A glycine on an exposed helix leaves a low spot among the hydrophobic side chains of this binding site, which is rimmed by polar and charged residues. The target is a sigma factor from Eubacteriales, possibly a single domain of it, and the binder is a nanobody. All structures and effects on binding are computed rather than measured.

Target sequence: MNREEEIRLVRKAVRGNPDAYGQLIRQYQEYLYRMAFLQMKNEQDALDLVGSVILKGYQNIKDLKNPEWFKTWICLHRRVPDPLCQNRVRRTVLRRVPHRRHRESLS

Starting nanobody: QVQLVESGGGLVQPGGRLRLSCAASGFTSRIIVMQWYRQSPGTERELVAAILGSGRSTDYGDSVKGRFTISRDNAKTTVYLEMNSLKPEDTATYYCSALALSGYYWGRGTQVTVSS

Predicted starting complex, target first:
């Protein structure tokens, strides 16, 4: 799935579309499981954590402001801590100055 | 091949009850979450109920709390939705879904109609 397709799915999921959310989760569930297993050291506990993250993500995705940050956002639900993923993405993405697009559309 | 087959839908009067079943087959890895969604024409699907594959936790949509119960058969990856005190607003196609490491799967749906 390319980035533009992912952004379209994220926008649909933000509006409550469960099929779009499910397609996004298909891209990330193996990654989430690996990170959950590193934390939990137990297969069933890791699976429960991934399930909880995905359920909470569905309930809260309406609050995602920038579709390009979906991966960071799903990681930051604090249920799948990957220090390398969360720290690197947090430092890179969150330090930028967002929200300038509305003022640049005067041409 | 992974399959989810819903059954138990039908026509029922307001205040009535129905029990939906979802039989899961063909999974080669453990199911992480099973869920029920519903959709009325012209709307997006909404979450009705969810249960962890371990059975340790359940969750419900606000409009069905206290009226619907999700449960599963320990021996046969089958999930149930017990629906009580049904209202016309509950009329929808009800879909079973399952999350496993292999993917996120949907059934074909079963119709529930609540009408006088």
């Amino acid at each position: 799935m390319n980035r533009e397709e992912e952004i379209r799915l994220v926008r649909k999921a933000v509006r409550g579309n469960p099929d779009a959310y499910g397609q996004l989760i298909r891209q990330y569930q193996e990654y989430l499981y690996r990170m959950a297993f590193l934390q939990m050291k137990n297969e069933q506990d890791a699976l429960d954590l991934v399930g909880s993250v995905i359920l909470k993500g569905y309930q809260n995705i309406k609050d995602l402001k920038n579709p390009e940050w979906f991966k960071t956002w799903i990681c930051l639900h604090r249920r799948v801590p990957d220090p390398l993923c969360q720290n690197r993405v947090r430092r890179t993405v969150l330090r930028r100055v967002p929200h300038r697009r509305h003022r640049e559309s005067l041409s | 091949q992974v399959q989810l087959v819903e059954s138990g839908g039908g026509l029922v009067q307001p205040g009535g009850r129905l029990r939906l079943s979802c039989a899961a087959s063909g999974f080669t890895s453990r199911i992480i979450v099973m869920q029920w969604y519903r959709q009325s024409p012209g709307t997006e699907r909404e979450l009705v109920a969810a249960i962890l594959g371990s059975g340790r936790s359940t969750d419900y949509g606000d409009s069905v709390k206290g009226r619907f119960t999700i449960s599963r058969d320990n021996a046969k990856t089958t999930v149930y939705l017990e629906m009580n005190s049904l209202k016309p607003e509950d009329t929808a196609t009800y879909y079973c879904s399952a999350l496993a490491l292999s993917g996120y799967y949907w059934g074909r749906g079963t119709q529930v109609t609540v009408s006088s």

Numbering is sequential along each chain, not by an antibody scheme. The binder's CDR1 and CDR2 cover the target helix that carries Asp48, Leu55 and that glycine, Gly51. CDR3 reaches target Ile25, Gln29 and Ile54, while the framework rests against target Pro18 and Tyr58. The starting design is the first incumbent, meaning the best design so far, on which each mutant is built.

The first mutant changes serine 102 to asparagine and glycine 103 to aspartate, two CDR3 residues that only graze target Gln29. Relative to the incumbent, it is predicted to bind about the same, and it is set aside. Both new residues merely brush the target, which suggests that they add little from the rim.

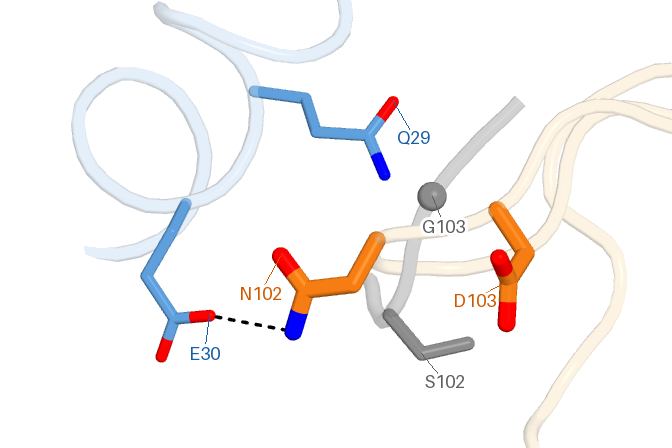
Serine 102 to asparagine and glycine 103 to aspartate, with old side chains in gray, new ones in orange, and target Gln29 and Glu30 in blue. The close-ups each come from a single predicted structure, whose polar contacts are dashed; the text goes by what most predictions agree on, which may be fewer bonds.

The next mutant changes aspartate 59 to serine in CDR2 and tyrosine 104 to aspartate in CDR3. Asp59 hydrogen-bonds to target Gln59, while Tyr104 lies against target Gly22 and has a backbone hydrogen bond with Arg26. If these edits are made, binding is expected to be better, and both are carried forward. Ser59 keeps the hydrogen bond, and Asp104 forms a salt bridge with target Arg26. The charge pairing may help, but neither edit is isolated.

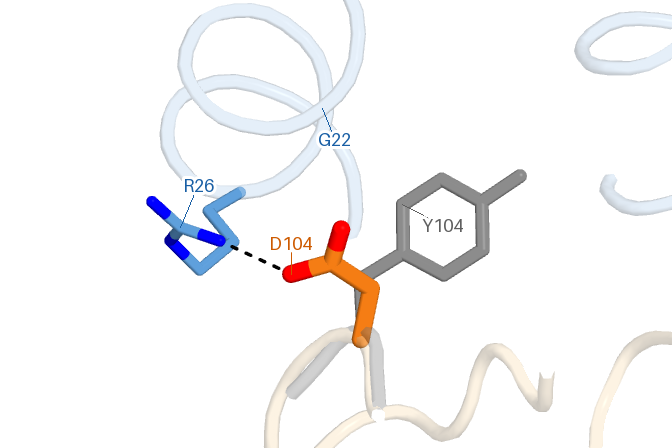
Tyrosine 104 to aspartate near target Gly22 and Arg26, with the old binder laid onto the new pose.

Serine 54 to asparagine in CDR2 is paired with leucine 99 to isoleucine in CDR3. Ser54 touches target Gln44 and hydrogen-bonds to Asp48, and Leu99 sits against target Ile25 and Ile54. With these edits, predicted affinity falls sharply. No reliable pose emerges, so contacts cannot explain the loss.

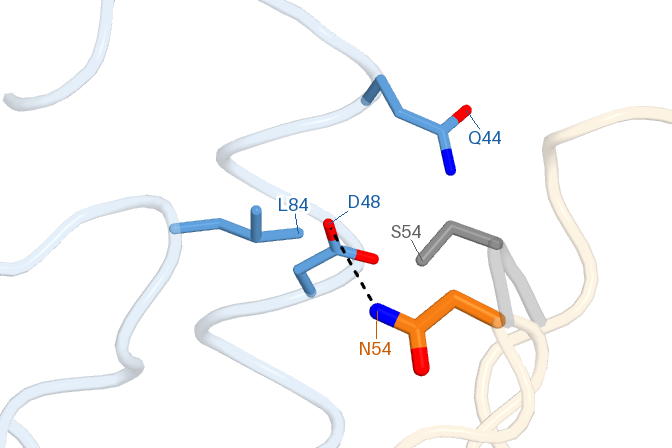
Serine 54 to asparagine, with target Gln44, Asp48 and Leu84.

Leucine 52 to phenylalanine comes with glycine 103 to leucine. Leu52, in CDR2, covers target Asp48 and Gly51, while Gly103 skims target Arg26 and Gln29. This mutant is predicted to bind far less strongly. Its placement is uncertain; a ring may be too bulky so close to the helix, although either edit could be responsible.

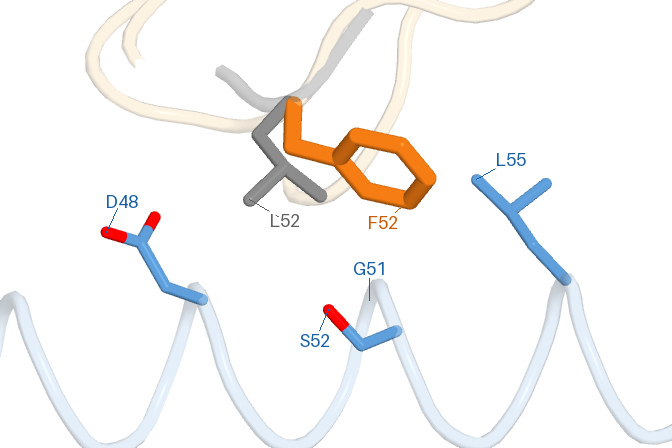
Leucine 52 to phenylalanine, laid onto the earlier pose beside target Asp48, Gly51, Ser52 and Leu55.

Another mutant changes serine 57 to glycine and leucine 99 to tyrosine. Ser57, in CDR2, has no lasting contact, whereas Leu99 meets target Ile25 and Ile54. Relative to the incumbent, the mutant is predicted to bind better, and it takes over. Gly57 stays clear of the target, while Tyr99 keeps both isoleucines and reaches target Gly22. Elsewhere, binder Tyr37 and Asp104 gain contact with target Pro18 and Gly22 respectively, and binder Arg45 forms a salt bridge with target Asp19. The ring plausibly fills space left by the target's Gly22, though Gly57 may contribute.

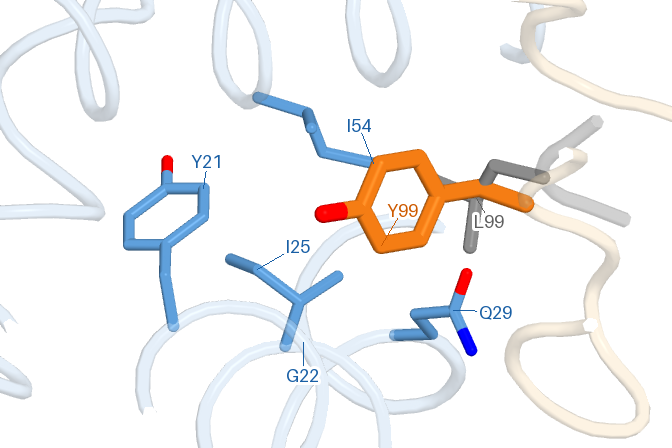
Leucine 99 to tyrosine among target Tyr21, Gly22, Ile25, Gln29 and Ile54.

Arginine 30 to tyrosine in CDR1 accompanies arginine 56 to phenylalanine in CDR2. Arg30 hydrogen-bonds to target Gln44 and leans on target Leu47, and Arg56 forms salt bridges with target Asp45 and Asp48. If both edits are made, binding is expected to be poorer. Tyr30 keeps the same partners, but Phe56 finds none, which points to lost charge pairing as the likelier cause.

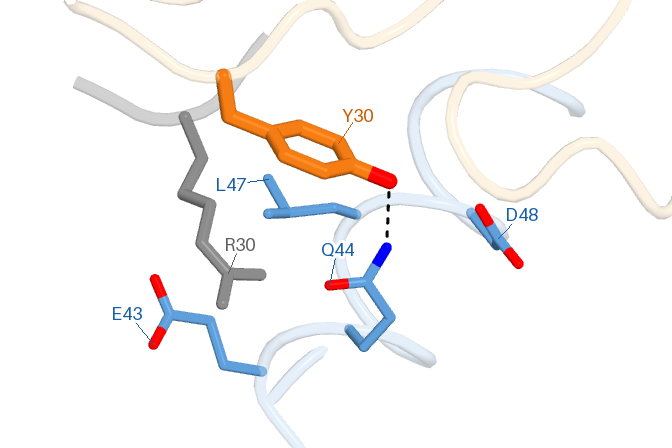
Arginine 30 to tyrosine beside target Glu43, Gln44, Leu47 and Asp48.

Aspartate 104 to arginine reverses the charge of a residue that touches target Gly22 and pairs with target Arg26. With this edit, predicted affinity rises, and the mutant becomes the incumbent. Arg104 hydrogen-bonds to the backbone of target Pro18, and binder Trp106 gains a hydrogen bond to target Asp19. The binder gives up its salt bridges from positions 45 and 104 and the Ser59 hydrogen bond. Pairing with Arg26 thus seems dispensable when a longer side chain can reach the target's backbone.

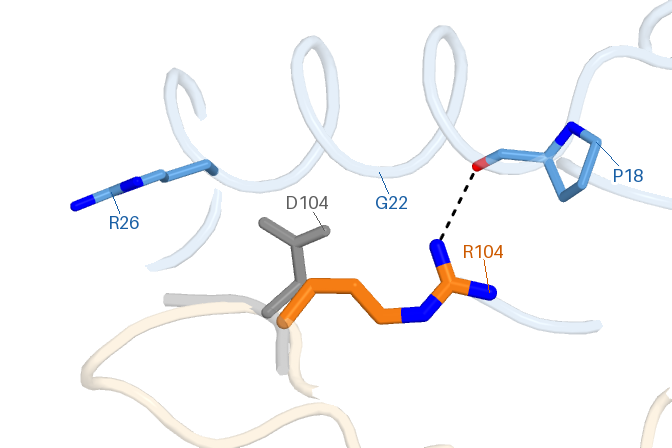
Aspartate 104 to arginine, with target Pro18, Gly22 and Arg26.

Serine 54 to asparagine is now combined with tyrosine 99 to leucine. Ser54 engages target Gln44 and Asp48, and Tyr99 spans target Gly22, Ile25 and Ile54. The mutant is predicted to bind much less strongly. As with the earlier Asn54 mutant, no dependable pose results. Since Leu99 is tolerated in earlier designs, suspicion falls on asparagine, perhaps too large for the serine's place.

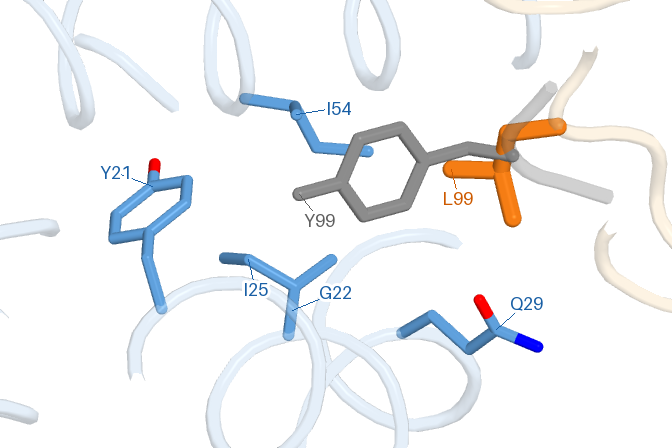
Tyrosine 99 to leucine near target Gly22, Ile25 and Ile54.

Serine 59 to leucine alters a residue now in only faint contact with target Leu55 and Gln59. Relative to the incumbent, the mutant is expected to bind about the same, so serine stays. Leu59 settles against both target residues, but extra packing here apparently adds little.

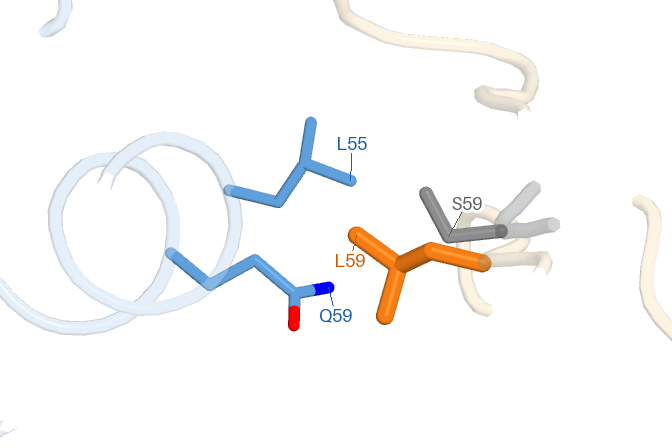
Serine 59 to leucine beside target Leu55 and Gln59.

Isoleucine 32 to arginine in CDR1 joins tyrosine 99 to isoleucine. Ile32 rests on target Val50, and Tyr99 on target Gly22, Ile25 and Ile54. If these edits are made, binding is predicted to be far poorer. Arg32 hydrogen-bonds to target Gln29 and touches target Leu47, both of which binder Leu101 loses, and Ile99 retains only target Ile54. Competition from the arginine and thinner packing may both count.

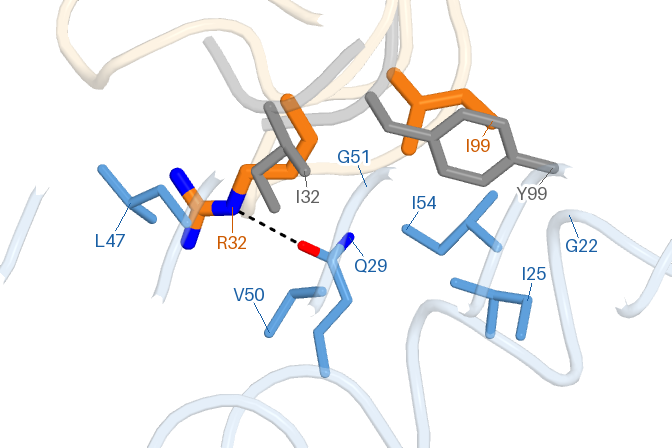
Isoleucine 32 to arginine and tyrosine 99 to isoleucine, with target Ile25, Gln29, Leu47, Val50 and Ile54.

Serine 59 to tyrosine is paired with tyrosine 99 to leucine. Ser59 grazes target Leu55 and Gln59, while Tyr99 covers target Gly22, Ile25 and Ile54. With this pair, modelled affinity falls. Tyr59 hydrogen-bonds to target Ser52 and lies along target Leu55 and Lys56, but Leu99 reaches only Ile54, and binder Arg104 loses its bond to target Pro18. The added contacts seemingly fail to offset those losses.

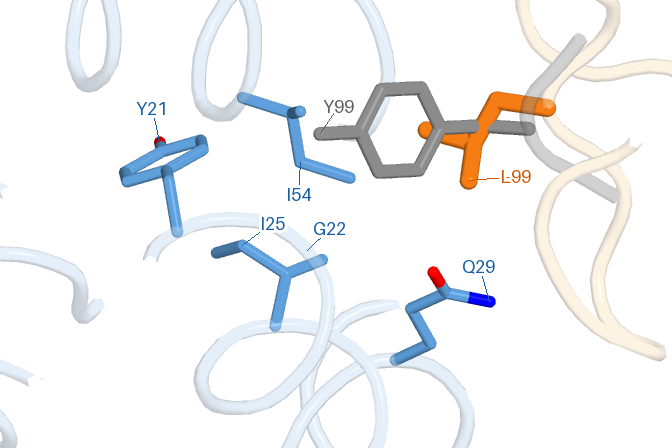
Tyrosine 99 to leucine among target Tyr21, Gly22, Ile25, Gln29 and Ile54.

Isoleucine 32 to leucine comes with serine 59 to aspartate. Ile32 contacts target Val50, and Ser59 lightly touches target Leu55 and Gln59. The mutant is expected to bind about as strongly, and the incumbent stands. Leu32 keeps Val50 and adds target Leu47, and Asp59 hydrogen-bonds to target Gln59. Both positions appear to tolerate modest changes.

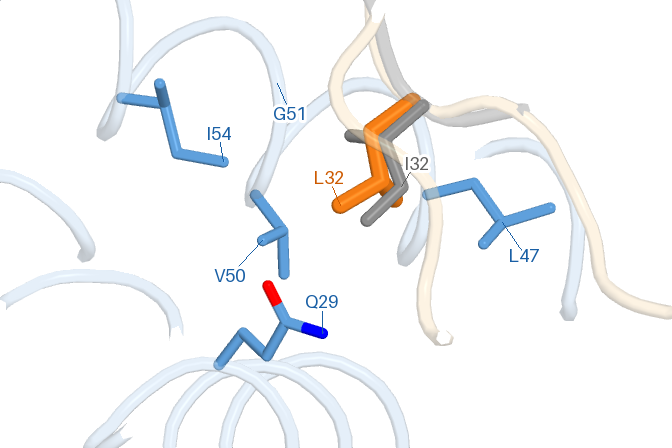
Isoleucine 32 to leucine near target Leu47, Val50 and Gly51.

Tyrosine 99 to serine and leucine 101 to asparagine both lie in CDR3. Tyr99 covers the patch around target Ile25, while Leu101 nestles against target Tyr33 and Leu47 and bonds through its backbone to target Gln29. Relative to the incumbent, the mutant is predicted to bind far worse. Ser99 has no stable partner and Asn101 scarcely reaches Gln29, suggesting that small polar side chains cannot cover this hydrophobic surface.

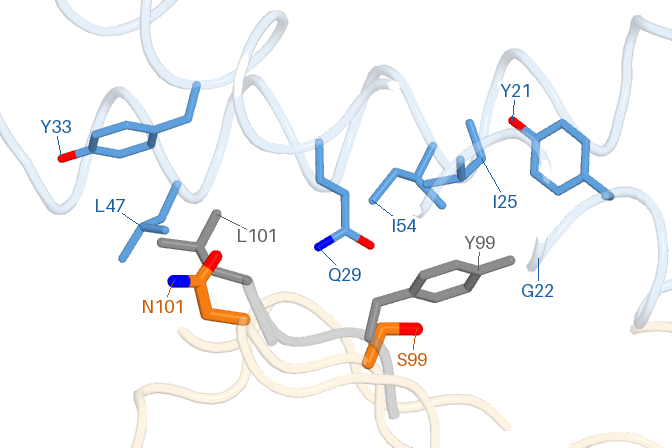
Tyrosine 99 to serine and leucine 101 to asparagine, with target Ile25, Gln29, Tyr33, Leu47 and Ile54.

Serine 54 to glycine accompanies tyrosine 99 to histidine. Ser54 meets target Gln44 and Asp48, and Tyr99 meets target Gly22, Ile25 and Ile54. If both edits are made, binding is expected to be much poorer. Gly54 bonds to Asp48 through its backbone but leaves Gln44, and His99 keeps the isoleucines but misses Gly22. A looser loop or a smaller, more polar ring could account for the drop.

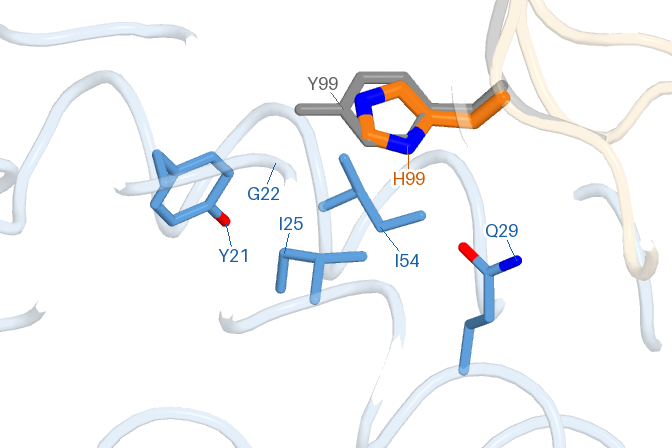
Tyrosine 99 to histidine beside target Gly22, Ile25 and Ile54.

Tyrosine 99 to alanine, made alone, changes the residue lying across target Gly22, Ile25 and Ile54. With this edit, predicted affinity falls steeply. Ala99 makes no sustained contact, binder Leu101 loses its bond to target Gln29, and binder Arg104 and Trp106 lose their hold on target Pro18. The tyrosine therefore appears to brace its neighbors as well as fill space.

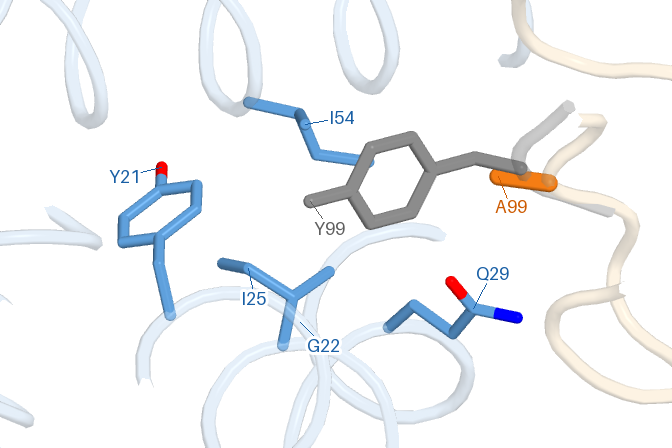
Tyrosine 99 to alanine near target Gly22, Ile25 and Ile54.

Arginine 56 to proline changes the CDR2 residue that pairs with target Asp45 and Asp48. The mutant is predicted to bind far less strongly, and it cannot be placed with confidence. Like phenylalanine, proline removes the positive charge, and it may also distort the loop.

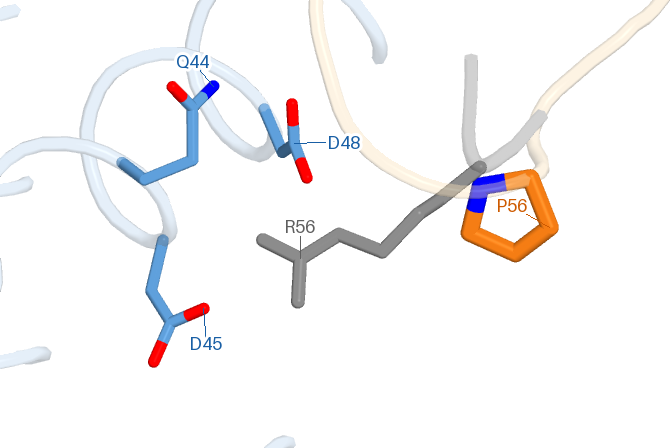
Arginine 56 to proline, laid onto the earlier pose beside target Gln44, Asp45 and Asp48.

The best design overall carries serine 57 to glycine, aspartate 59 to serine, leucine 99 to tyrosine and tyrosine 104 to arginine. Its interface is confidently modelled, and it is predicted to bind far better than the start.

Final nanobody: QVQLVESGGGLVQPGGRLRLSCAASGFTSRIIVMQWYRQSPGTERELVAAILGSGRGTSYGDSVKGRFTISRDNAKTTVYLEMNSLKPEDTATYYCSAYALSGRYWGRGTQVTVSS

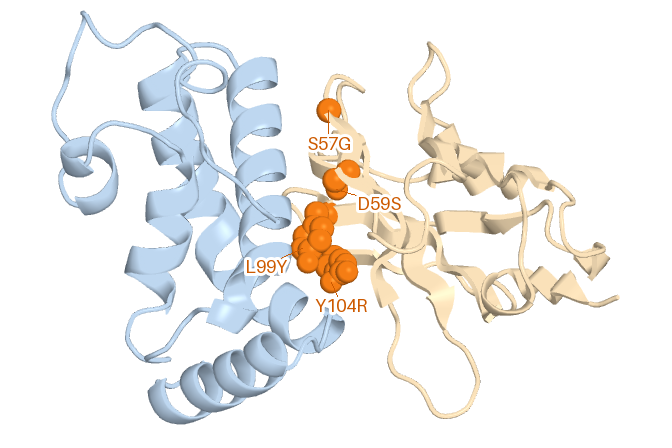
The final complex, with the target in pale blue, the binder in pale orange and side chains that differ from the start as orange spheres.

Against this target, the predictions favor a large aromatic residue at binder position 99, with tyrosine spanning target Gly22, Ile25 and Ile54. They also favor arginine at 104, reaching the backbone of target Pro18, and arginine at 56, facing target Asp45 and Asp48. Paired edits give less direct support to leucine at 101 against target Tyr33 and Leu47, leucine at 52 over target Gly51, serine at 54 beside target Asp48, and an aliphatic residue at 32 on target Val50. Binder position 59 accepts serine, leucine or aspartate, and the polar edits at 102 and 103 make little predicted difference. The changes to avoid are a smaller side chain at 99 and loss of the charge at 56, and, more tentatively, added bulk at 52 or 54 and polar residues at 32 or 101.